Changing a minibinder against a HIT domain-containing protein

The target is a HIT domain-containing protein from Gammaproteobacteria.

Target sequence: MMSCSICQLTQKPNALFYRDDDIMIWHCADTTILGYLMIAPIRHIASYELLTGKELAQFSRLSQWTIRFLKNFDPAIEKIYMCSFNELTPHVHFHLFPRYDWMLDWPHIQDANNQIDAVKIFHHARENCIGPVDPQKINQLAEQFKRALSQENP

Starting binder sequence: MLNLTDEERIELKEALLEAVGDILEDNYGLDPDWLKRALSNPKKSKNVIEFMMAVAEMNGIEITLN

Backbone model:
Amino acid sequence: MMSCSICQLTQKPNALFYRDDDIMIWHCADTTILGYLMIAPIRHIASYELLTGKELAQFSRLSQWTIRFLKNFDPAIEKIYMCSFNELTPHVHFHLFPRYDWMLDWPHIQDANNQIDAVKIFHHARENCIGPVDPQKINQLAEQFKRALSQENP
Amino acid sequence: MLNLTDEERIELKEALLEAVGDILEDNYGLDPDWLKRALSNPKKSKNVIEFMMAVAEMNGIEITLN
């Protein structure tokens, strides 16, 4: 538990965009891509099917709201890639990767049929957009997120 | 942006860790082991130093070298 970097975040409330009894949301640390958020249960479980009904309901509600927030935050965000791998950290978590329109200009992001390959875009971002993001921008985004959420979920 | 010797770069990294390391961990979730690995990585270190200096400035903390 204490060796899990995600569990350690539960002890650092100022590093979180959101926390309740079930779910936490935070900005990915190792990225220059603003708005690359992560969402996970507070409880240390290794897999999605282990979520309780309460956790699942809250996860579903917050992930949907967060995706909507991100698309409204910056119209250049055309899609959100929502994915979960859990290979390095066994605490289940989801990437909410904001696919900006300018990412389509990156080299080598097409498949063999010259179509957009989301896996290559994600991989390119992880290899080349090595963070962190400017702390002023992270703080401003966090304040916008918290303000918008409090207005819709009092 | 200063022309620093290798020794001065090491001193800067150590001074930044001492000055803002707790803030980075508490407010941004960047733990000490992650910071040390990132500072040792030539591809990451510039961005991490700039981040740490920005956090120092935001908190009114002056970074001084020996």
């Amino acid at each position: 538990m204490m060796s899990c970097s995600i569990c350690q975040l539960t002890q650092k409330p100022n590093a979180l965009f959101y926390r309740d009894d079930d779910i936490m949301i935070w900005h990915c640390a190792d990225t220059t891509i603003l708005g690359y958020l992560m969402i996970a249960p507070i409880r240390h479980i290794a897999s999605y099917e282990l979520l309780t009904g309460k956790e699942l309901a809250q996860f579903s509600r917050l992930s949907q709201w967060t995706i909507r927030f991100l698309k409204n935050f910056d119209p250049a965000i055309e899609k959100i890639y929502m994915c979960s791998f859990n290979e390095l950290t066994p605490h289940v978590h989801f990437h909410l990767f904001p696919r900006y329109d300018w990412m389509l200009d990156w080299p080598h992001i097409q498949d063999a049929n010259n179509q957009i390959d989301a896996v290559k875009i994600f991989h390119h971002a992880r290899e080349n957009c090595i963070g962190p993001v400017d702390p002023q921008k992270i703080n401003q985004l966090a304040e916008q997120f918290k303000r918008a959420l409090s207005q819709e979920n009092p | 942006m200063l022309n620093l010797t290798d020794e001065e770069r090491i001193e800067l990294k150590e001074a930044l860790l001492e000055a803002v390391g707790d803030i980075l961990e508490d407010n941004y979730g960047l733990d000490p082991d992650w910071l040390k690995r990132a500072l040792s990585n030539p591809k990451k270190s510039k961005n991490v130093i700039e981040f740490m200096m920005a956090v120092a400035e935001m908190n009114g903390i002056e970074i001084t070298l020996n």

All structures and shifts in binding described here come from computation, not from measurement.

1. The first round makes D26I, N27D, K44Y and N47F. Binder D26 grazes the target, N27 hydrogen-bonds to target N14, K44 pairs with target D30 and rests on I130, and N47 hydrogen-bonds to the target's I130 backbone. The variant shows greatly reduced predicted binding, so the starting design remains the reference, the best so far. No reliable pose emerges, possibly because several polar contacts are disturbed together.

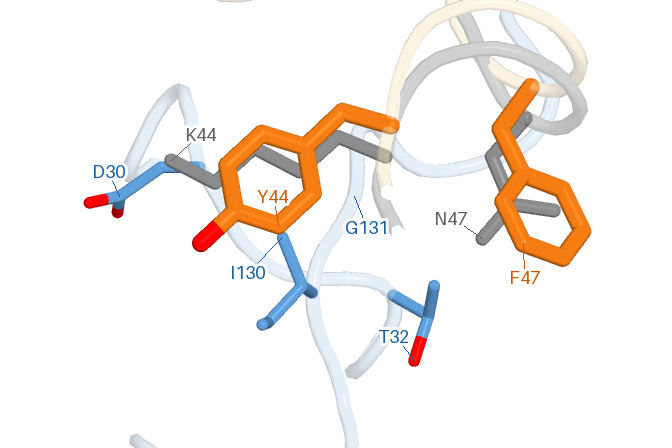
K44Y and N47F near target D30 and I130, with old side chains gray, new ones orange and target residues blue. Only one of the repeated predictions is pictured each time, with dashes for its possible hydrogen bonds; the text goes by what most predictions agree on, which may be fewer bonds.

2. Next come D26E, L30M and K44S. Binder D26 skims target K12, N14 and A15, L30 lies against target A29, and K44 bridges to target D30. According to the model, these changes likely enhance binding greatly, and all three enter the reference. M30 now reaches target P132 as well as A29, while S44 keeps target I130 without the salt bridge and E26 stays peripheral. Binder W34 gains target A29, K43 gains target I130, and N27 eases away from target N14. Methionine's longer reach may improve nonpolar packing, though its contribution is not isolated.

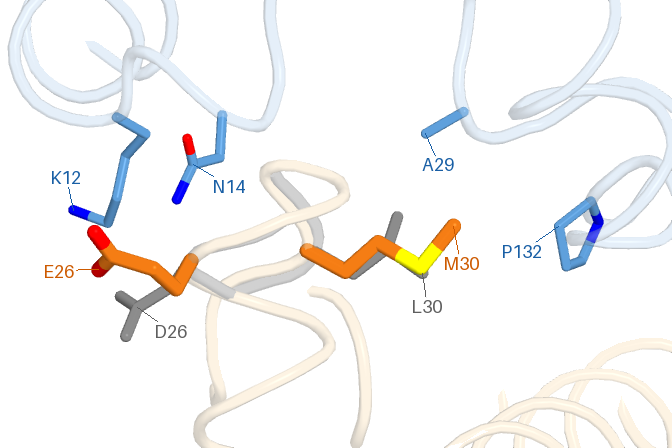
D26E and L30M with target K12, N14, A29 and P132.

3. This round combines E25Q, E26N, N27F and F51M. In helix 1, binder E25 pairs with target K12, while E26 and N27 make only glancing contact; in helix 3, F51 covers target P132 through P135. This variant's modelled binding is far weaker than the reference's. Its placement is uncertain, but losing both a charge pair and a broad aromatic face could explain the drop.

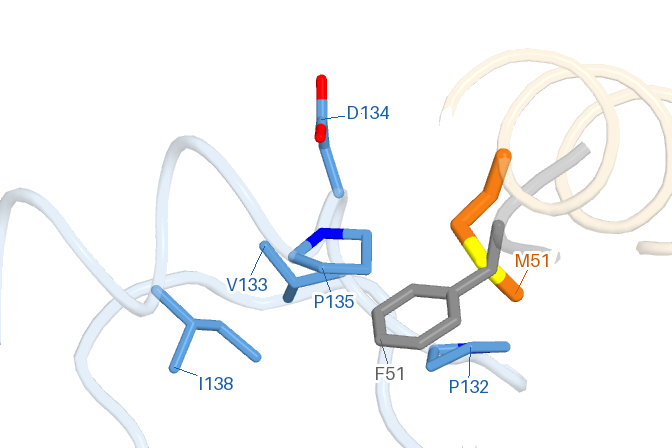
F51M beside target P132 through P135 and I138.

4. The changes are Y28F, M30N and F51Y. Binder Y28 sits against target P135, I138 and N139, hydrogen-bonding to the last, and both M30 and F51 touch target P132. Introducing them sharply decreases predicted affinity and leaves no dependable pose. The added polar groups at 30 and 51 may be costly to bury against a proline.

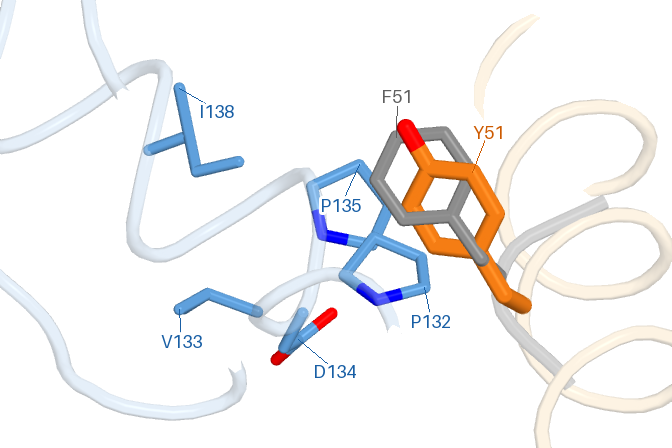
F51Y, overlaid on the reference pose, with target P132 through P135.

5. Here the binder takes E25W, E26W, Y28L and S44Y. Its E25 pairs with target K12, E26 lies at the edge, Y28 meets target P135, I138 and N139, and S44 touches target I130. Should it carry these changes, its affinity is expected to fall steeply. The model finds no convincing arrangement; the bulky newcomers may crowd the interface while leucine underfills the tyrosine's place.

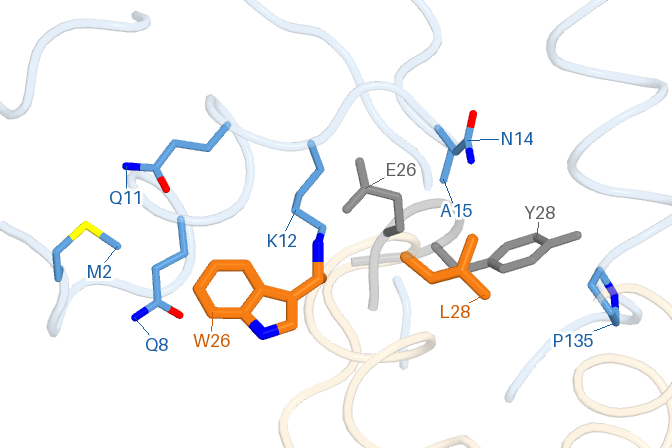
Y28L and E26W near target K12, N14, A15 and P135.

6. E26R, V48T and V55I alter binder E26, close to target K12, and two valines in helix 3: V48 brushes target P132 and V55 rests on target P135. With these changes, computed affinity drops a long way. The modest old contacts do not explain so large a loss, and the new ones are uncertain, though arginine might repel target K12.

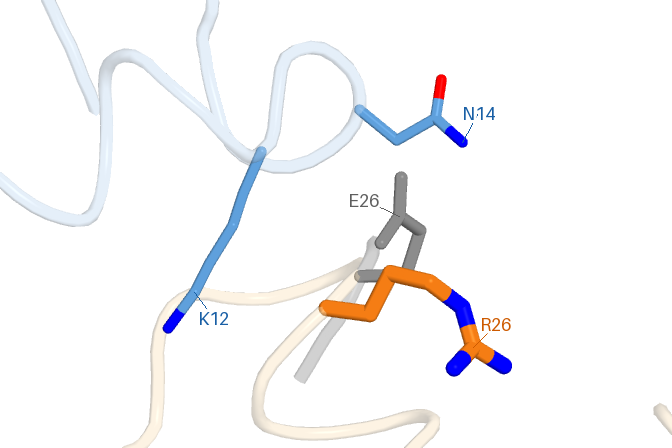
E26R beside target K12 and N14.

7. This round tries E26W, Y28M and A54Y. Binder E26 hardly engages the target, whereas Y28 and A54 both lie against target P135. The variant shows much reduced predicted binding and no settled pose. A tyrosine may not fit where alanine approaches the proline, and methionine lacks the flat ring of Y28.

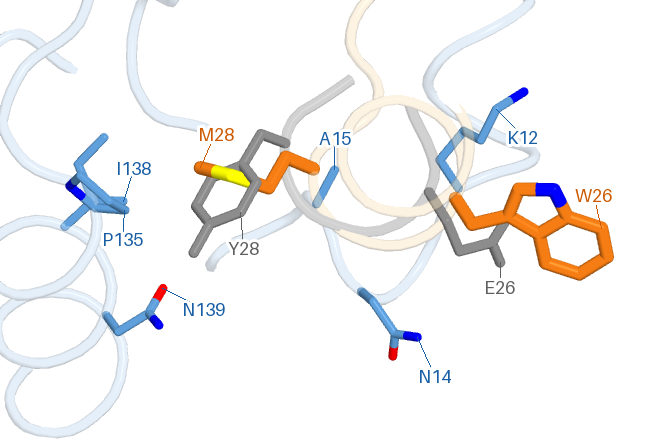
Y28M and E26W, overlaid on the reference pose, with target K12, N14, P135 and N139.

8. E25R, E26W, N27F and F51L replace the binder's acidic partner for target K12, two lightly engaged neighbours, and the ring over target P132 through P135. By the model's account, they likely diminish binding severely. No trustworthy contacts result, but arginine facing a lysine would plausibly turn attraction into repulsion, and leucine offers less surface than phenylalanine.

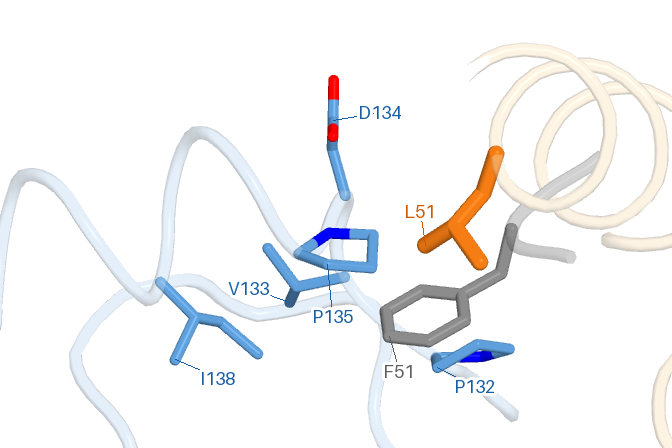
F51L beside target P132 through P135 and I138.

9. Now come E26T, Y28R and K43E. Binder E26 is peripheral, Y28 leans on target P135, I138 and N139, and loop residue K43 pairs with target E127 while touching I130. Predicted binding for this variant is far weaker than for the reference, with no clear pose. Glutamate may repel target E127, and arginine would bring charge onto a largely nonpolar patch.

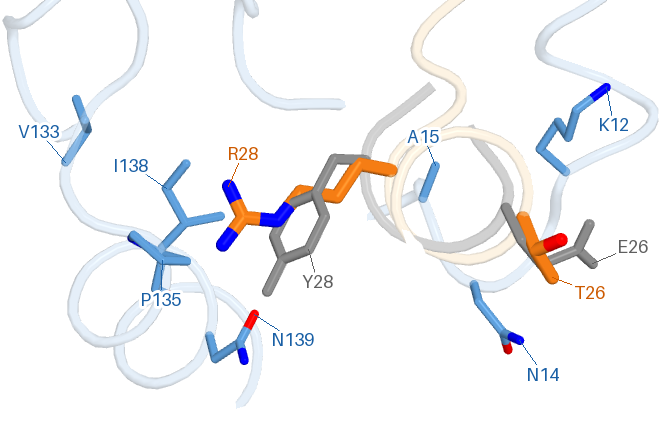
Y28R and E26T, overlaid on the reference pose, with target K12, P135, I138 and N139.

10. The changes are E25D, Y28F, S44M and T64S. Binder E25 packs and pairs with target K12, Y28 hydrogen-bonds to target N139, S44 touches target I130, and T64 has no lasting contact. Introducing them increases predicted affinity, and all four pass into the reference. D25 keeps the salt bridge but not the packing. F28 loses the hydrogen bond yet still covers target P135, I138 and N139, while M44 reaches target D30 as well as I130, and S64 stays uninvolved. Methionine's extra packing may supply the gain, but the changes cannot be separated.

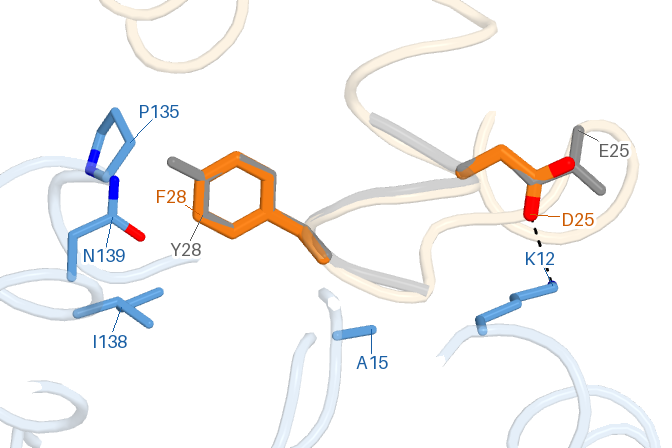
Y28F and E25D with target K12, P135, I138 and N139.

11. F51D, A54E and M58L all fall in binder helix 3, where each old residue touches target P135 and M58 also reaches target Q136. If the binder carries them, its affinity is predicted to fall greatly. It has no reliable placement, probably because burying carboxylates against proline strips away their water without offering a compensating partner.

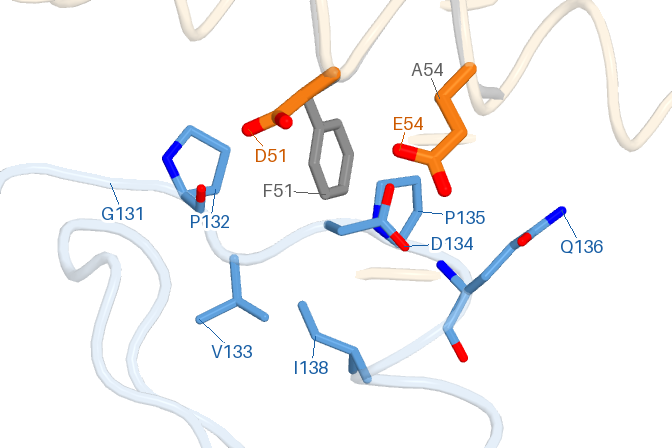
F51D and A54E, overlaid on the reference pose, with target G131 through Q136.

12. M30Q, D31E and K43Q alter the binder's loops. M30 lies on target A29 and P132, D31 skims target S5, Q8 and K12, and K43 pairs with target E127. With this set, modelled affinity decreases sharply and the pose is undefined. The glutamines may weaken a nonpolar contact at 30 and remove a useful charge at 43.

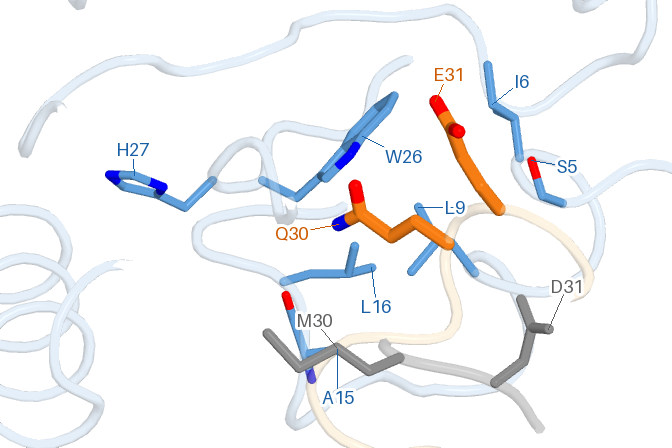
M30Q and D31E, overlaid on the reference pose, near target S5, L9, A15 and W26.

13. Next are E26D, G29S, F51Y and V55K. In the reference, binder E26 makes a backbone-to-backbone hydrogen bond with target A15, G29 grazes target L9, K12 and A15, and F51 and V55 share target P135. The variant shows greatly reduced computed binding, without a credible pose. As in round 4, tyrosine's hydroxyl may be unwelcome at 51, and lysine seems ill suited to the same nonpolar surface.

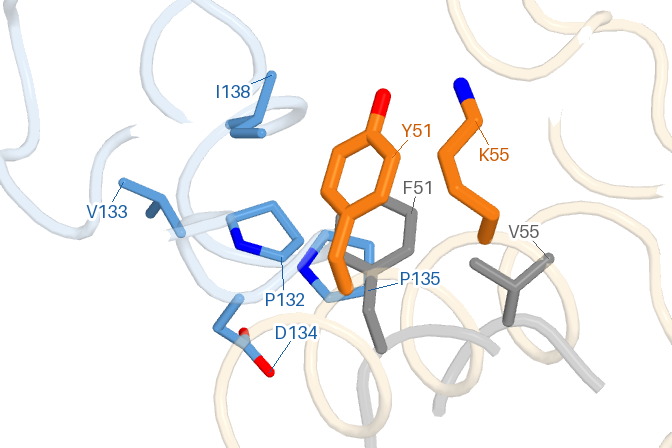
F51Y and V55K, overlaid on the reference pose, with target P132 through P135.

14. This round makes M30F, M44Q, V48I and F51P. Binder M30 and F51 press against target P132, V48 just brushes it, and M44 lies along target D30 and I130. The model suggests these changes diminish binding greatly, and it cannot place the binder with confidence. Proline is a plausible culprit, since it removes the aromatic ring and may distort helix 3.

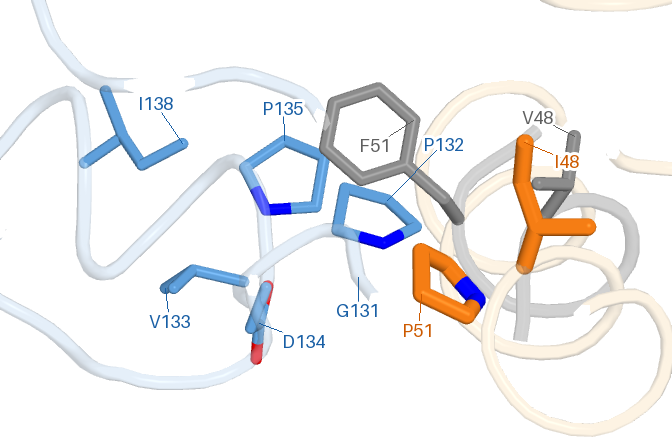
F51P and V48I beside target G131 through P135.

15. E26L, N27A, D31N and V48K involve the binder residue whose backbone bonds to target A15, and three that only graze the target. This variant's binding is predicted to be far weaker than the reference's, with no firm pose. The old contacts explain little, although lysine might disturb the nonpolar packing around target P132.

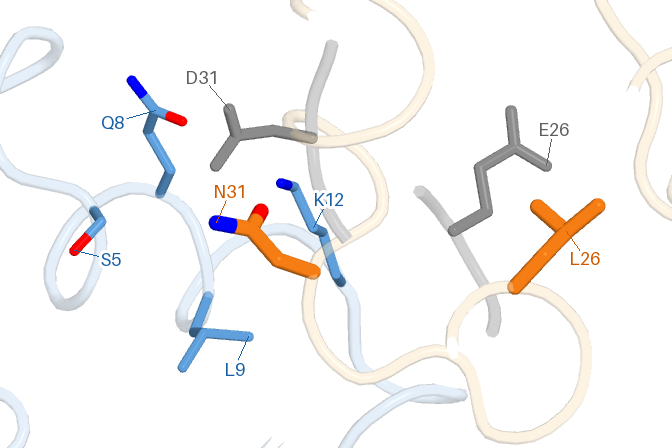
E26L and D31N, overlaid on the reference pose, near target S5, Q8, L9 and K12.

16. The set here is N27A, K43V, F51V and A54W. Binder N27 is near target N14, K43 pairs with target E127, and F51 and A54 meet target P135. Introducing it lowers expected affinity by a wide margin. The new contacts are uncertain, but valine cannot keep the salt bridge, and shrinking 51 while enlarging 54 probably spoils the fit around the proline.

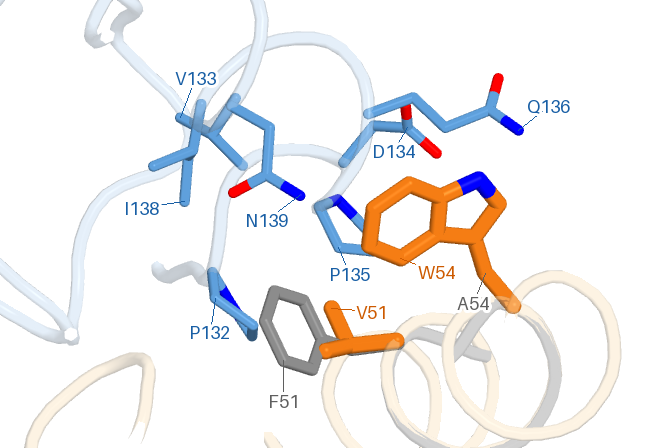
F51V and A54W, overlaid on the reference pose, with target P132 through Q136.

17. D31E, W34Y and F51Q replace the binder's lightly engaged D31, the helix 2 tryptophan on target A29 and D30, and the ring over target P132 through P135. Should the binder carry them, its modelled affinity falls steeply. No dependable pose remains, perhaps because both aromatic positions give up nonpolar surface.

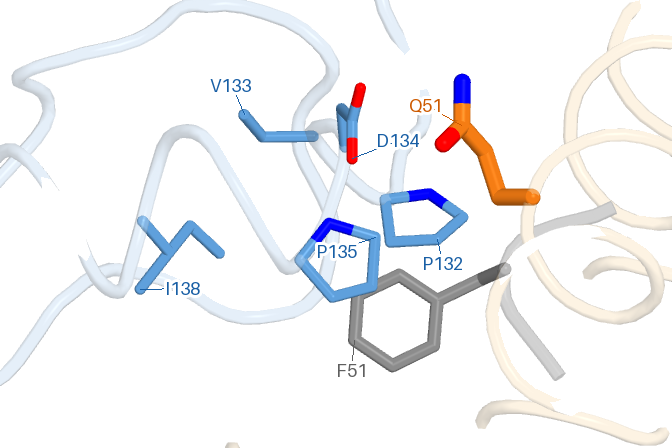
F51Q beside target P132 through P135 and I138.

18. This round brings D6E, I10E, F28Y and D33E. Binder D6, I10 and D33 have no persistent target contact, while F28 rests on target P135, I138 and N139. With these changes, predicted affinity stays about level, and the reference is kept. Y28 restores the hydrogen bond to target N139, and the new glutamates stay out of the interface. The ring probably matters more than its hydroxyl, whose bond may merely replace one with water.

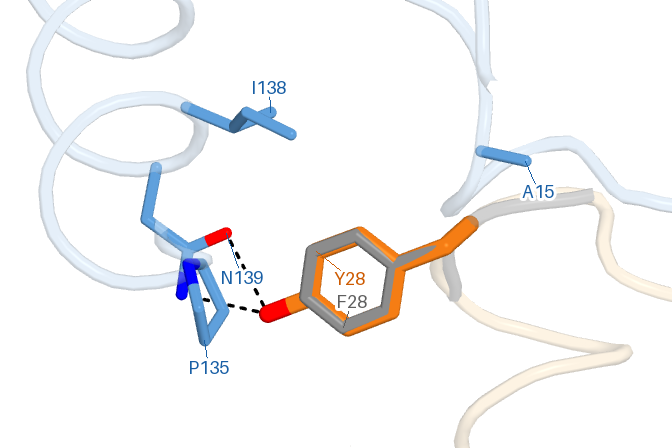
F28Y with target A15, P135, I138 and N139.

The best design overall comes from round 10 and is predicted to bind far better than the start. It carries E25D, D26E, Y28F, L30M, K44M (by way of serine) and T64S.

Final binder sequence: MLNLTDEERIELKEALLEAVGDILDENFGMDPDWLKRALSNPKMSKNVIEFMMAVAEMNGIEISLN

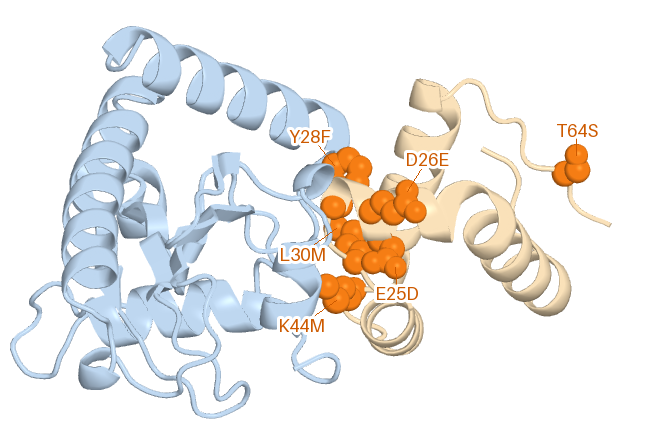
The final complex, with the target pale blue, the binder pale orange and side chains that differ from the start as orange spheres.

The predictions favor a binder that lays a fitted nonpolar surface over target P132 and P135. That means phenylalanine at binder position 51, a small alanine at 54, nonpolar V55 and M58, and either phenylalanine or tyrosine at 28. Alongside, they favor binder M30 and W34 against target A29, and M44 against target D30 and I130, where a salt bridge appears dispensable. The favored polar contacts are an acid at binder 25 for target K12, binder K43 for target E127, binder N47 for the target's I130 backbone, and a backbone bond from binder 26 to target A15.

The predictions disfavor sets of changes that replace binder F51, remove the ring at 28, enlarge 54, put charge against the target's prolines, or reverse the charge at binder 25 or 43. Even lightly engaged positions such as 26 cannot be assumed free to vary. Since every round changes several residues, these preferences are inferred from combinations.